Biochemist: The target is a putative beta-lactamase-inhibitor-like PepSY-like domain-containing protein from Bacteroidota, possibly just one domain of it.

Target sequence: MKKNILSLLAVASLIFSTSSCNSDDSDSPEVIVEITELPEQSRTFLETNFNGFLVNRVTKDISSIDEYYEIFINNGITIDFNQTGEWTEVDGNGQSIPTGFIDEDIVNYTSMNFPSFPIENIDKKLYGYDVDLTNNTELRFDTSGNYIGLGN

Starting minibinder: QNLEEVIEEIKEIVKLLIDYIKNGESDSEKIFELLNKLTDLFQKLYEELRKKTSDQEFIIKVMEKAEEILEALVKKDVEEVEKILKSQ

Co-folded model of the target and the binder:
Amino acid sequence: MKKNILSLLAVASLIFSTSSCNSDDSDSPEVIVEITELPEQSRTFLETNFNGFLVNRVTKDISSIDEYYEIFINNGITIDFNQTGEWTEVDGNGQSIPTGFIDEDIVNYTSMNFPSFPIENIDKKLYGYDVDLTNNTELRFDTSGNYIGLGN
Amino acid sequence: QNLEEVIEEIKEIVKLLIDYIKNGESDSEKIFELLNKLTDLFQKLYEELRKKTSDQEFIIKVMEKAEEILEALVKKDVEEVEKILKSQ
Repeated sequence: MKKNILSLLAVASLIFSTSSCNSDDSDSPEVIVEITELPEQSRTFLETNFNGFLVNRVTKDISSIDEYYEIFINNGITIDFNQTGEWTEVDGNGQSIPTGFIDEDIVNYTSMNFPSFPIENIDKKLYGYDVDLTNNTELRFDTSGNYIGLGN
Repeated sequence: QNLEEVIEEIKEIVKLLIDYIKNGESDSEKIFELLNKLTDLFQKLYEELRKKTSDQEFIIKVMEKAEEILEALVKKDVEEVEKILKSQ
């Protein structure tokens, strides 16, 4: 199985071997936008999980799938949303984050196995979630909230 | 949808995205539609891989590579996409 998967990905690279012009790495400019430009579900997410916090800044980056909107909270927490307003990352930037939006199985696993180190960051991944604790331990969970290993 | 079908659809979407980038296509709505479809296909790839193997370390490495491909495509870095595809 493993060898066949790698071979299929290698074959994909052969199919894409066309005469290539270097595409310049072109960062779209981030722009500051008003909070009213956020999708309703993003504003609801903020009201539900970050009630009592002040939003310092909202940025928009149309070149990003998972950081299309970024919210900067006055205490240093940042929240990323995709274009439709679904959260993709919440980063405490050295402090613990609210956990009410996080799968209960993830919260329970971390609190039971690492009771002194609350969740500091959660990032949506294709396989599920990467969770960072305040002691810099990185844990990986699948989409159902099952623990699947340590991160890098 | 089985693993082989998912892989073939992934190839088709990546090829379309590379062609759009090389041709300087400006239809950003179509490009983001294809990127969203590719994201969905990579999530299906994860589910199909779990059916074929219990080697979680291998599955995670494949999915990290898929995320690198997505990031490179968003940045329109075709050379990086091709490098990632050749690395394994």

Structural biologist: All the structures and effects on binding we discuss are computed, not measured.

Biochemist: What does R50S do to the starting binder?

Structural biologist: Predicted binding is essentially unchanged. R50, on the binder's second helix, only grazes the target's D142, and the short serine keeps no regular contact. So marginal an interaction apparently costs little to lose. The starting design remains the incumbent.

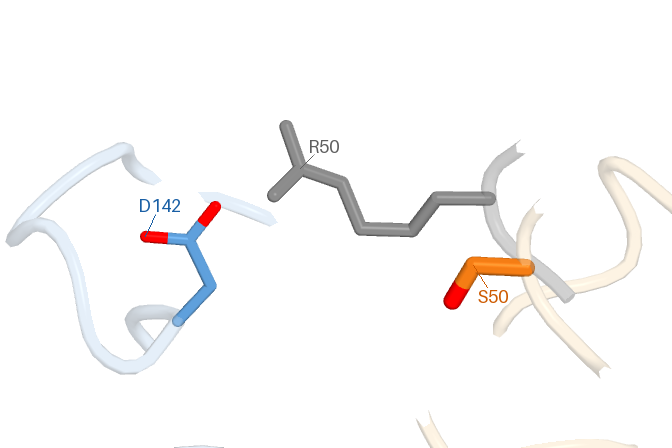
R50S beside the target's D142, with the old side chain in gray, the new one in orange and target residues in blue. Only one of the repeated predictions is pictured each time, with dashes for its possible hydrogen bonds; the text counts only contacts that most of the models share.

Biochemist: And L49F, one position earlier?

Structural biologist: The variant ranks level with the incumbent, so we keep leucine. L49 has no consistent contact with the target here. The phenylalanine variant can't be placed reliably, so I can't say whether the larger ring reaches anything.

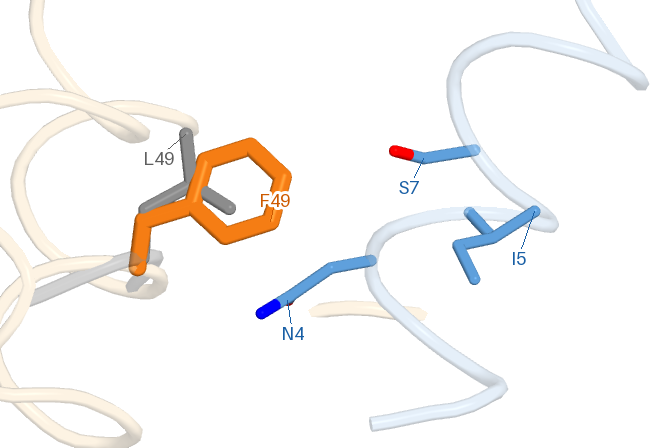
L49F with the target's N4, I5 and S7.

Biochemist: K11E reverses a charge on the first helix. What follows?

Structural biologist: No real change in binding is predicted, and the edit is left behind. The binder's K11 has no lasting partner on the target, so there is no salt bridge to break. How the glutamate variant docks is uncertain.

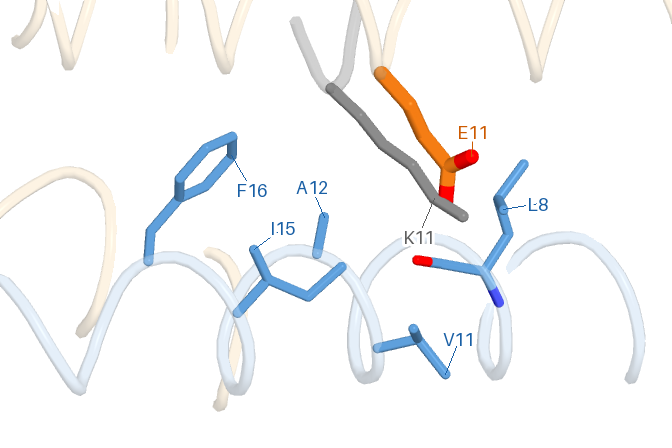
K11E with the target's L8, V11, A12, I15 and F16.

Biochemist: What about V14I, on the same helix?

Structural biologist: The predicted effect is neutral, and valine stays. The binder's V14 doesn't engage the target in any sustained way. Isoleucine adds one carbon, but the modelled arrangement is too doubtful to show what that carbon touches.

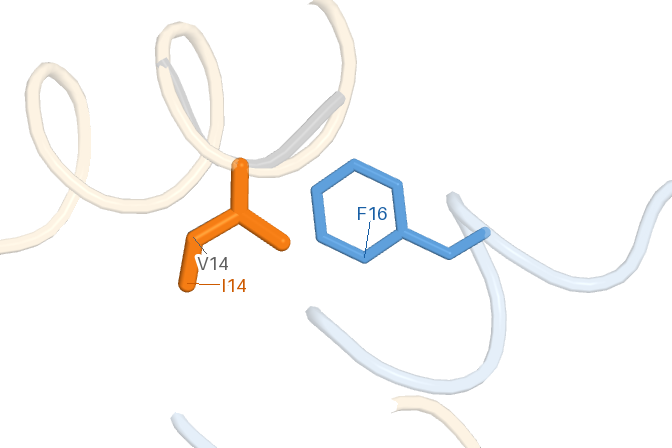
V14I near the target's F16, with the variant laid onto the earlier design's pose.

Biochemist: How does T53Y fare?

Structural biologist: It ranks alongside the incumbent and isn't adopted. Position 53 lies in the loop after the binder's second helix, and neither threonine nor tyrosine holds on to the target. The binder does move, bringing its L70 against the target's I65 and its V74 against the target's S64, but with no net predicted gain.

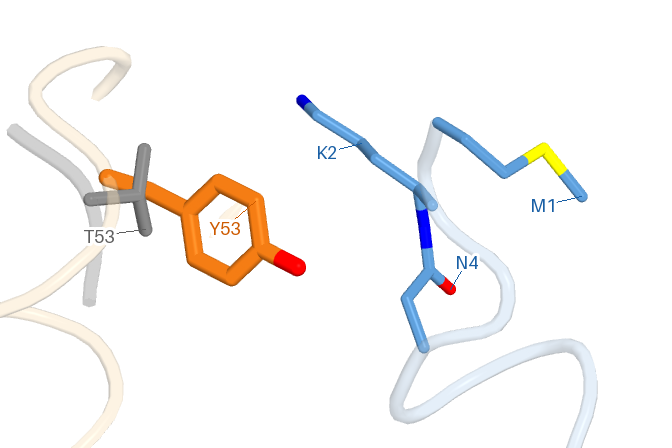
T53Y with the target's M1, K2 and N4.

Biochemist: T39S removes a methyl group from the second helix. What happens?

Structural biologist: It is predicted to impair binding, so threonine stays. The binder's T39 lightly brushes the target's I65 and L126, both hydrophobic. The methyl may help fill the space beside them, but that is a guess, since the serine variant has no dependable placement.

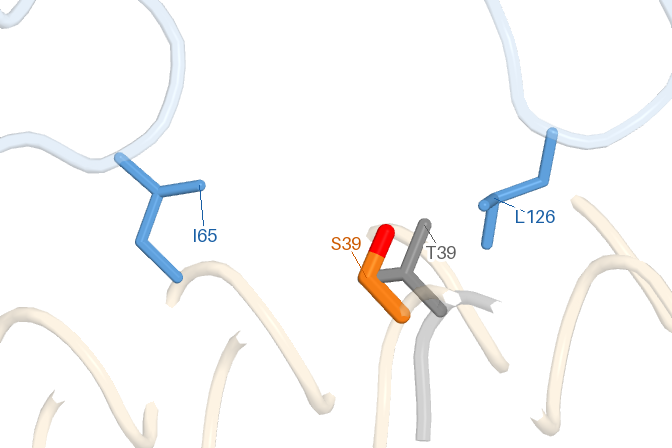
T39S with the target's I65 and L126.

Biochemist: What comes of L3F?

Structural biologist: It is expected to bind about as well as the incumbent, which we retain. At this position, near the start of the binder's first helix, neither leucine nor phenylalanine makes a persistent target contact. The added hydrophobic surface seems to go unused.

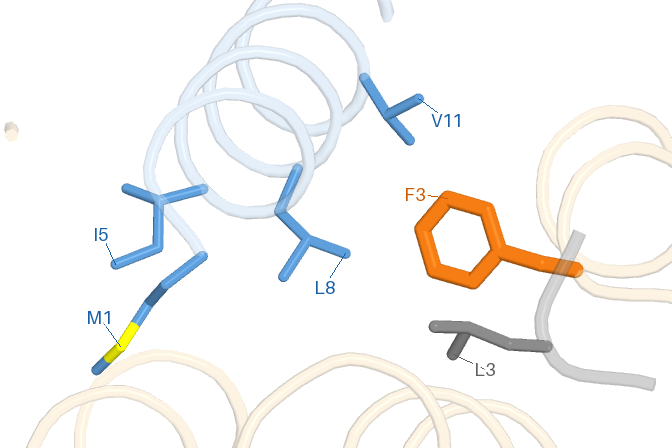
L3F with the target's M1, I5, L8 and V11.

Biochemist: And E67W, on the third helix?

Structural biologist: That variant is predicted to bind more weakly and is set aside. The binder's E67 lies against the target's K125 and L126, forms a salt bridge with the lysine and hydrogen-bonds to the leucine's backbone. Tryptophan is bulky and has no carboxylate to repeat those polar interactions. That plausibly explains the loss, although the variant's own binding geometry is unresolved.

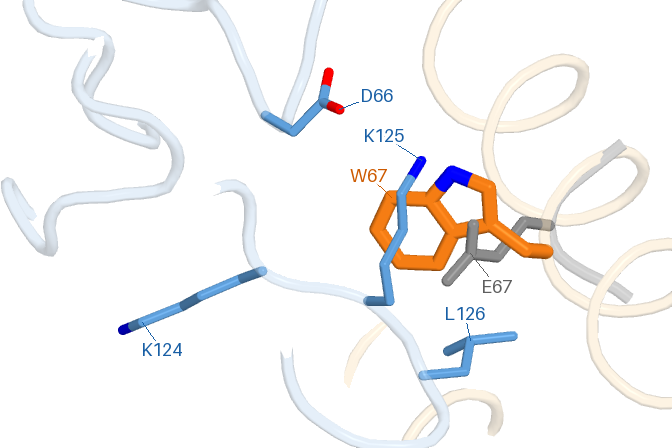
E67W with the target's D66, K124, K125 and L126.

Biochemist: What is the result of V74A, farther along that helix?

Structural biologist: It is predicted to improve binding by a large margin, and it becomes the incumbent. The binder's V74 rests against the target's S63 and I65, while alanine keeps only I65. The binder also repositions, so its L70 meets the target's I65 and its Q56 meets the target's I148.

Biochemist: Why would a smaller side chain help?

Structural biologist: My inference is that branched valine props the helix away from this target loop, whereas alanine lets it settle. Alanine also favors helical structure more than valine does.

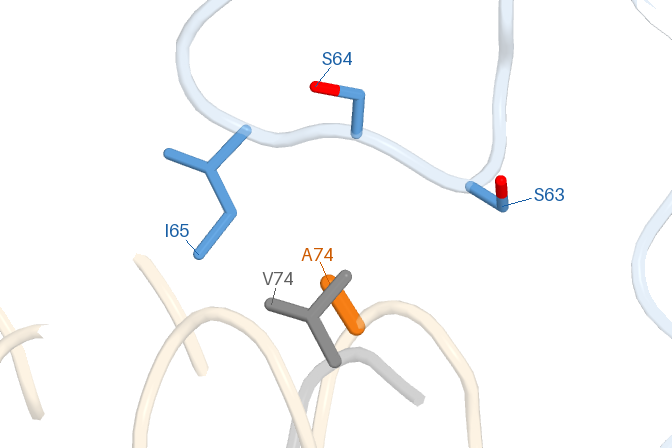
V74A with the target's S63, S64 and I65.

Biochemist: With A74 in place, what does F58Y do?

Structural biologist: The predicted effect is positive, and this variant takes over as incumbent. F58, early in the binder's third helix, has no stable target contact. Tyrosine hydrogen-bonds to the backbone of the target's K2 and leans against K2 and K3. The docking adjusts too: the binder's I7 now touches the target's I5 and L8, and the binder's L85 touches the target's L9. The new hydroxyl may anchor the target's N-terminal helix so that its hydrophobic residues can be covered.

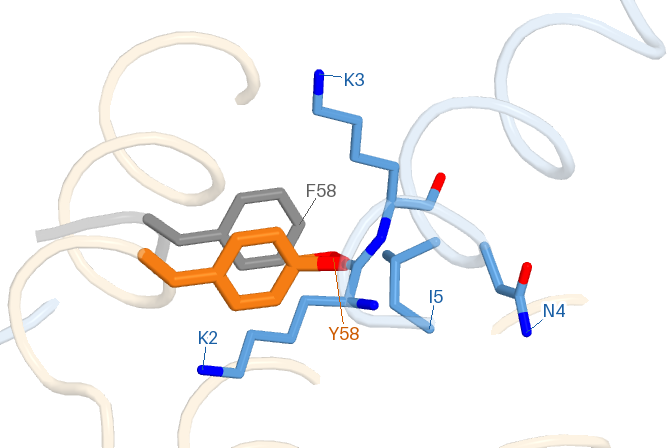
F58Y with the target's K2, K3, N4 and I5.

Biochemist: D77E lengthens an acidic side chain. How does it compare?

Structural biologist: It is expected to be a much weaker binder, so aspartate stays. D77, in the loop after the binder's third helix, just skims the target's S23, and glutamate doesn't maintain even that. The complex rearranges: the binder's I7 loses the target's I5, and the binder's L85 trades the target's L9 and S13 for A12. The binder's V14 picks up the target's I15. The faint S23 contact hardly explains so large a drop, and the altered fit along the target's N-terminal helix may matter more.

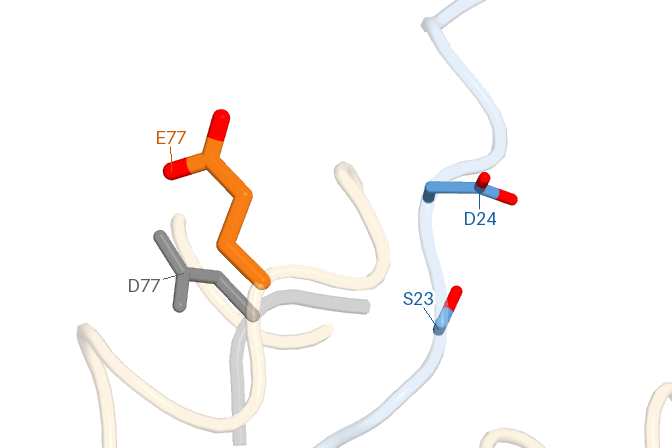
D77E with the target's S23 and D24.

Biochemist: What about E67Y?

Structural biologist: It ranks far lower than the incumbent and is discarded. Tyrosine replaces the glutamate that pairs with the target's K125 and bonds to the backbone of its L126. No trustworthy arrangement emerges for the variant, but as with tryptophan, I suspect a neutral ring is a poor substitute for that carboxylate.

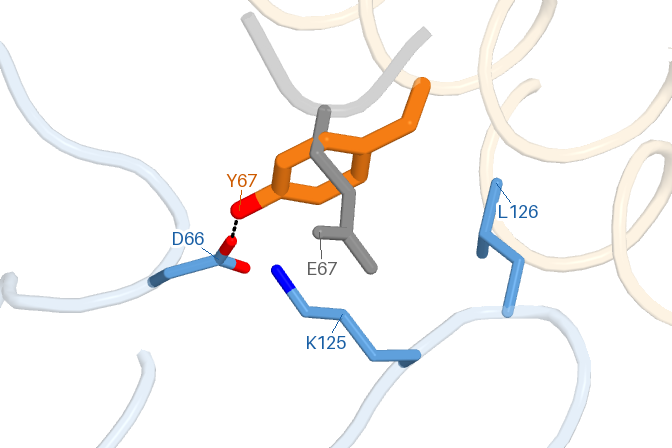
E67Y with the target's D66, K125 and L126.

Biochemist: And E71K, a charge reversal on the third helix?

Structural biologist: This one is predicted to bind more tightly, and it is the new incumbent. The binder's E71 sits close to the target's D66, putting two negative charges together. Lysine forms a salt bridge with that aspartate instead. Exchanging repulsion for attraction is the likely source of the gain.

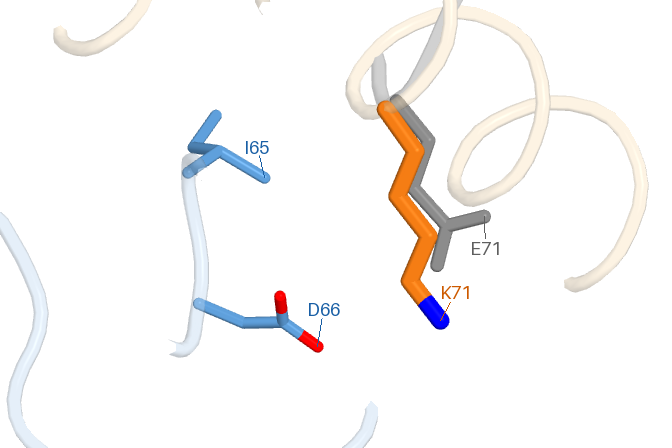
E71K with the target's I65 and D66.

Biochemist: The incumbent now carries A74, Y58 and K71. What does R50N do to it?

Structural biologist: Predicted binding hardly moves, and arginine is retained. By now the binder's R50 makes a salt bridge with the target's D142, while asparagine has no regular partner. Together with the serine result, this suggests the pairing contributes little, perhaps because water competes well for both charges.

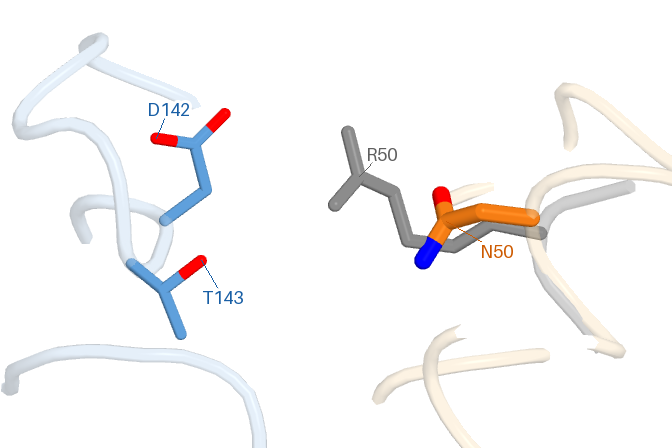
R50N with the target's D142 and T143.

Biochemist: How does Q56L turn out?

Structural biologist: The ranking is practically the same, so glutamine stays. Q56, at the start of the binder's third helix, lies against the target's I148, and leucine does likewise. A hydrophobic partner might seem preferable for isoleucine, but glutamine's methylene groups may already supply what this contact offers.

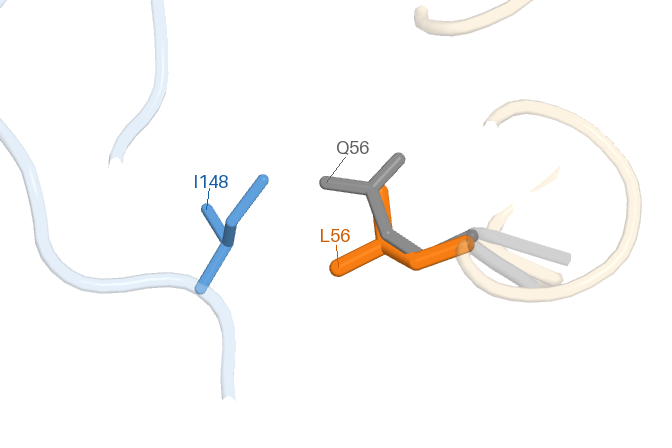
Q56L with the target's I148.

Biochemist: What does E67Y do now that K71 is present?

Structural biologist: The predicted effect is negative again, though less severe, and glutamate stays. This time the tyrosine can be placed: it hydrogen-bonds to the target's D66 and touches D66 and L126. Gone are the salt bridge to the target's K125 and the bond to the L126 backbone. Elsewhere, the binder's N36, R50 and M63 lose their links to the target's Q83, D142 and Y127, respectively. The new hydrogen bond apparently can't repay those losses.

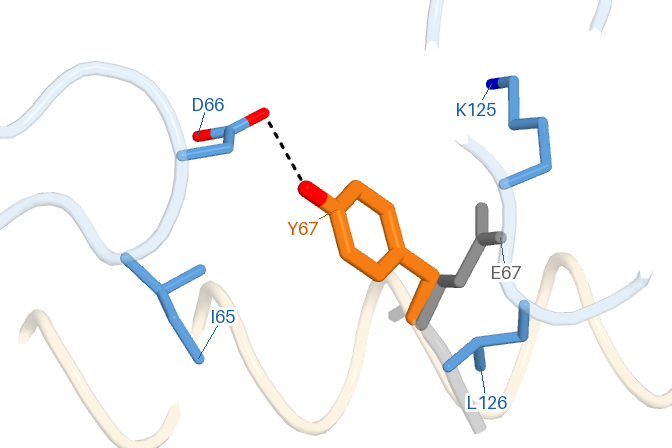
E67Y in the K71 background, with the target's I65, D66, K125 and L126.

Biochemist: What happens with F32Y, on the second helix?

Structural biologist: It is expected to be a stronger binder and replaces the incumbent. The binder's F32 nestles among the target's I62, I65, Y68 and Q83. Tyrosine preserves all of that and adds hydrogen bonds to the backbone of the target's I62 and S64. The binder's L35 also comes against the target's I65. The ring probably suits this site already, and the hydroxyl satisfies polar backbone groups at its rim.

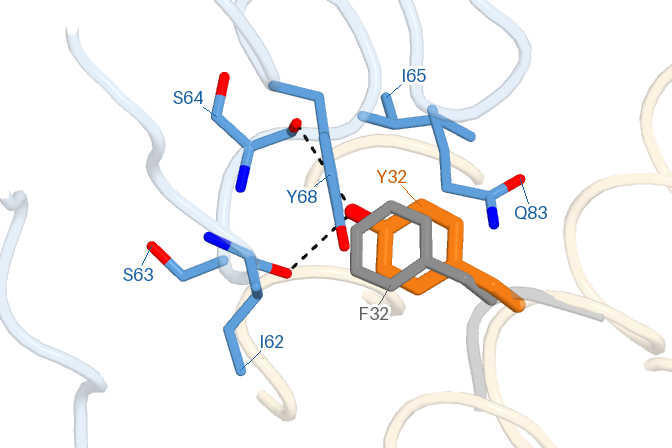
F32Y with the target's I62, S63, S64, I65, Y68 and Q83.

Biochemist: And I7V, on the first helix?

Structural biologist: It makes no appreciable difference to predicted binding, and isoleucine is kept. Either side chain touches the target's L8, so the extra carbon seems dispensable. The binder's Y58 loses contact with the target's I5 in this variant, at no evident cost.

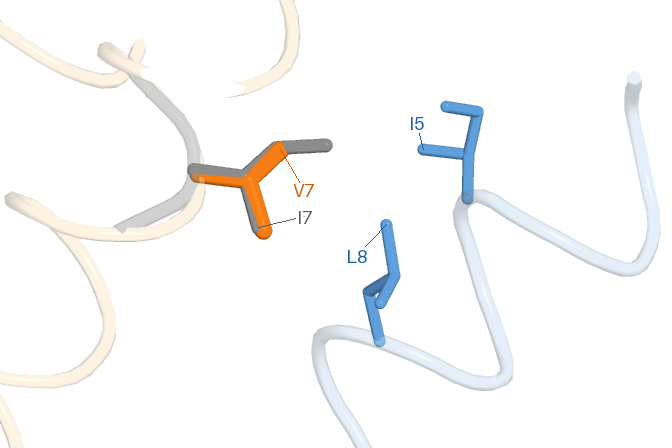
I7V with the target's I5 and L8.

Biochemist: Which design comes out best overall?

Structural biologist: The one combining V74A, F58Y, E71K and F32Y. It ranks far higher than the starting design, and its interface is predicted with confidence.

Final sequence: QNLEEVIEEIKEIVKLLIDYIKNGESDSEKIYELLNKLTDLFQKLYEELRKKTSDQEYIIKVMEKAEEILKALAKKDVEEVEKILKSQ

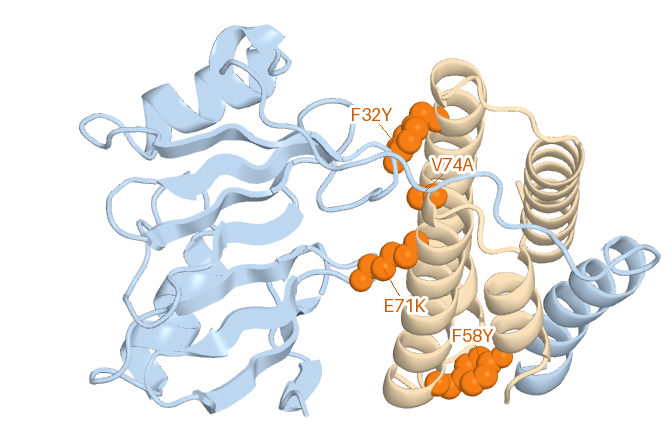
The whole final complex, with the target in pale blue, the binder in pale orange and side chains that differ from the start as orange spheres.

Biochemist: So what does this target want from a binder?

Structural biologist: Around the target's loop from I62 to D66, the predictions favor close fit and matched polarity. That means a small alanine at binder position 74, hydrophobic L35 and L70 against the target's I65, a tyrosine at 32 to reach the loop's backbone, and a positive residue at 71 facing the target's D66.

At the target's K125 to Y127, they favor glutamate at binder position 67, with F42, Y46, I60 and M63 covering the nonpolar surface. The binder's E57 and E64 pair with the target's R140. Along the target's N-terminal helix, they favor tyrosine at binder position 58, bonded to the target's K2 backbone, while the binder's L3, I7, I18, L49 and L85 add hydrophobic contact. Most of these supporting residues are never varied, so their roles rest on the modelled structure alone.

Biochemist: And what should a designer avoid?

Structural biologist: The predictions disfavor tryptophan or tyrosine at binder position 67, glutamate at 71 or 77, serine at 39 and valine at 74. Added bulk at 3, 14, 49 or 53 brings no predicted benefit in the starting design. They favor pairing the target's nearby charges and backbone groups while keeping the existing fit intact.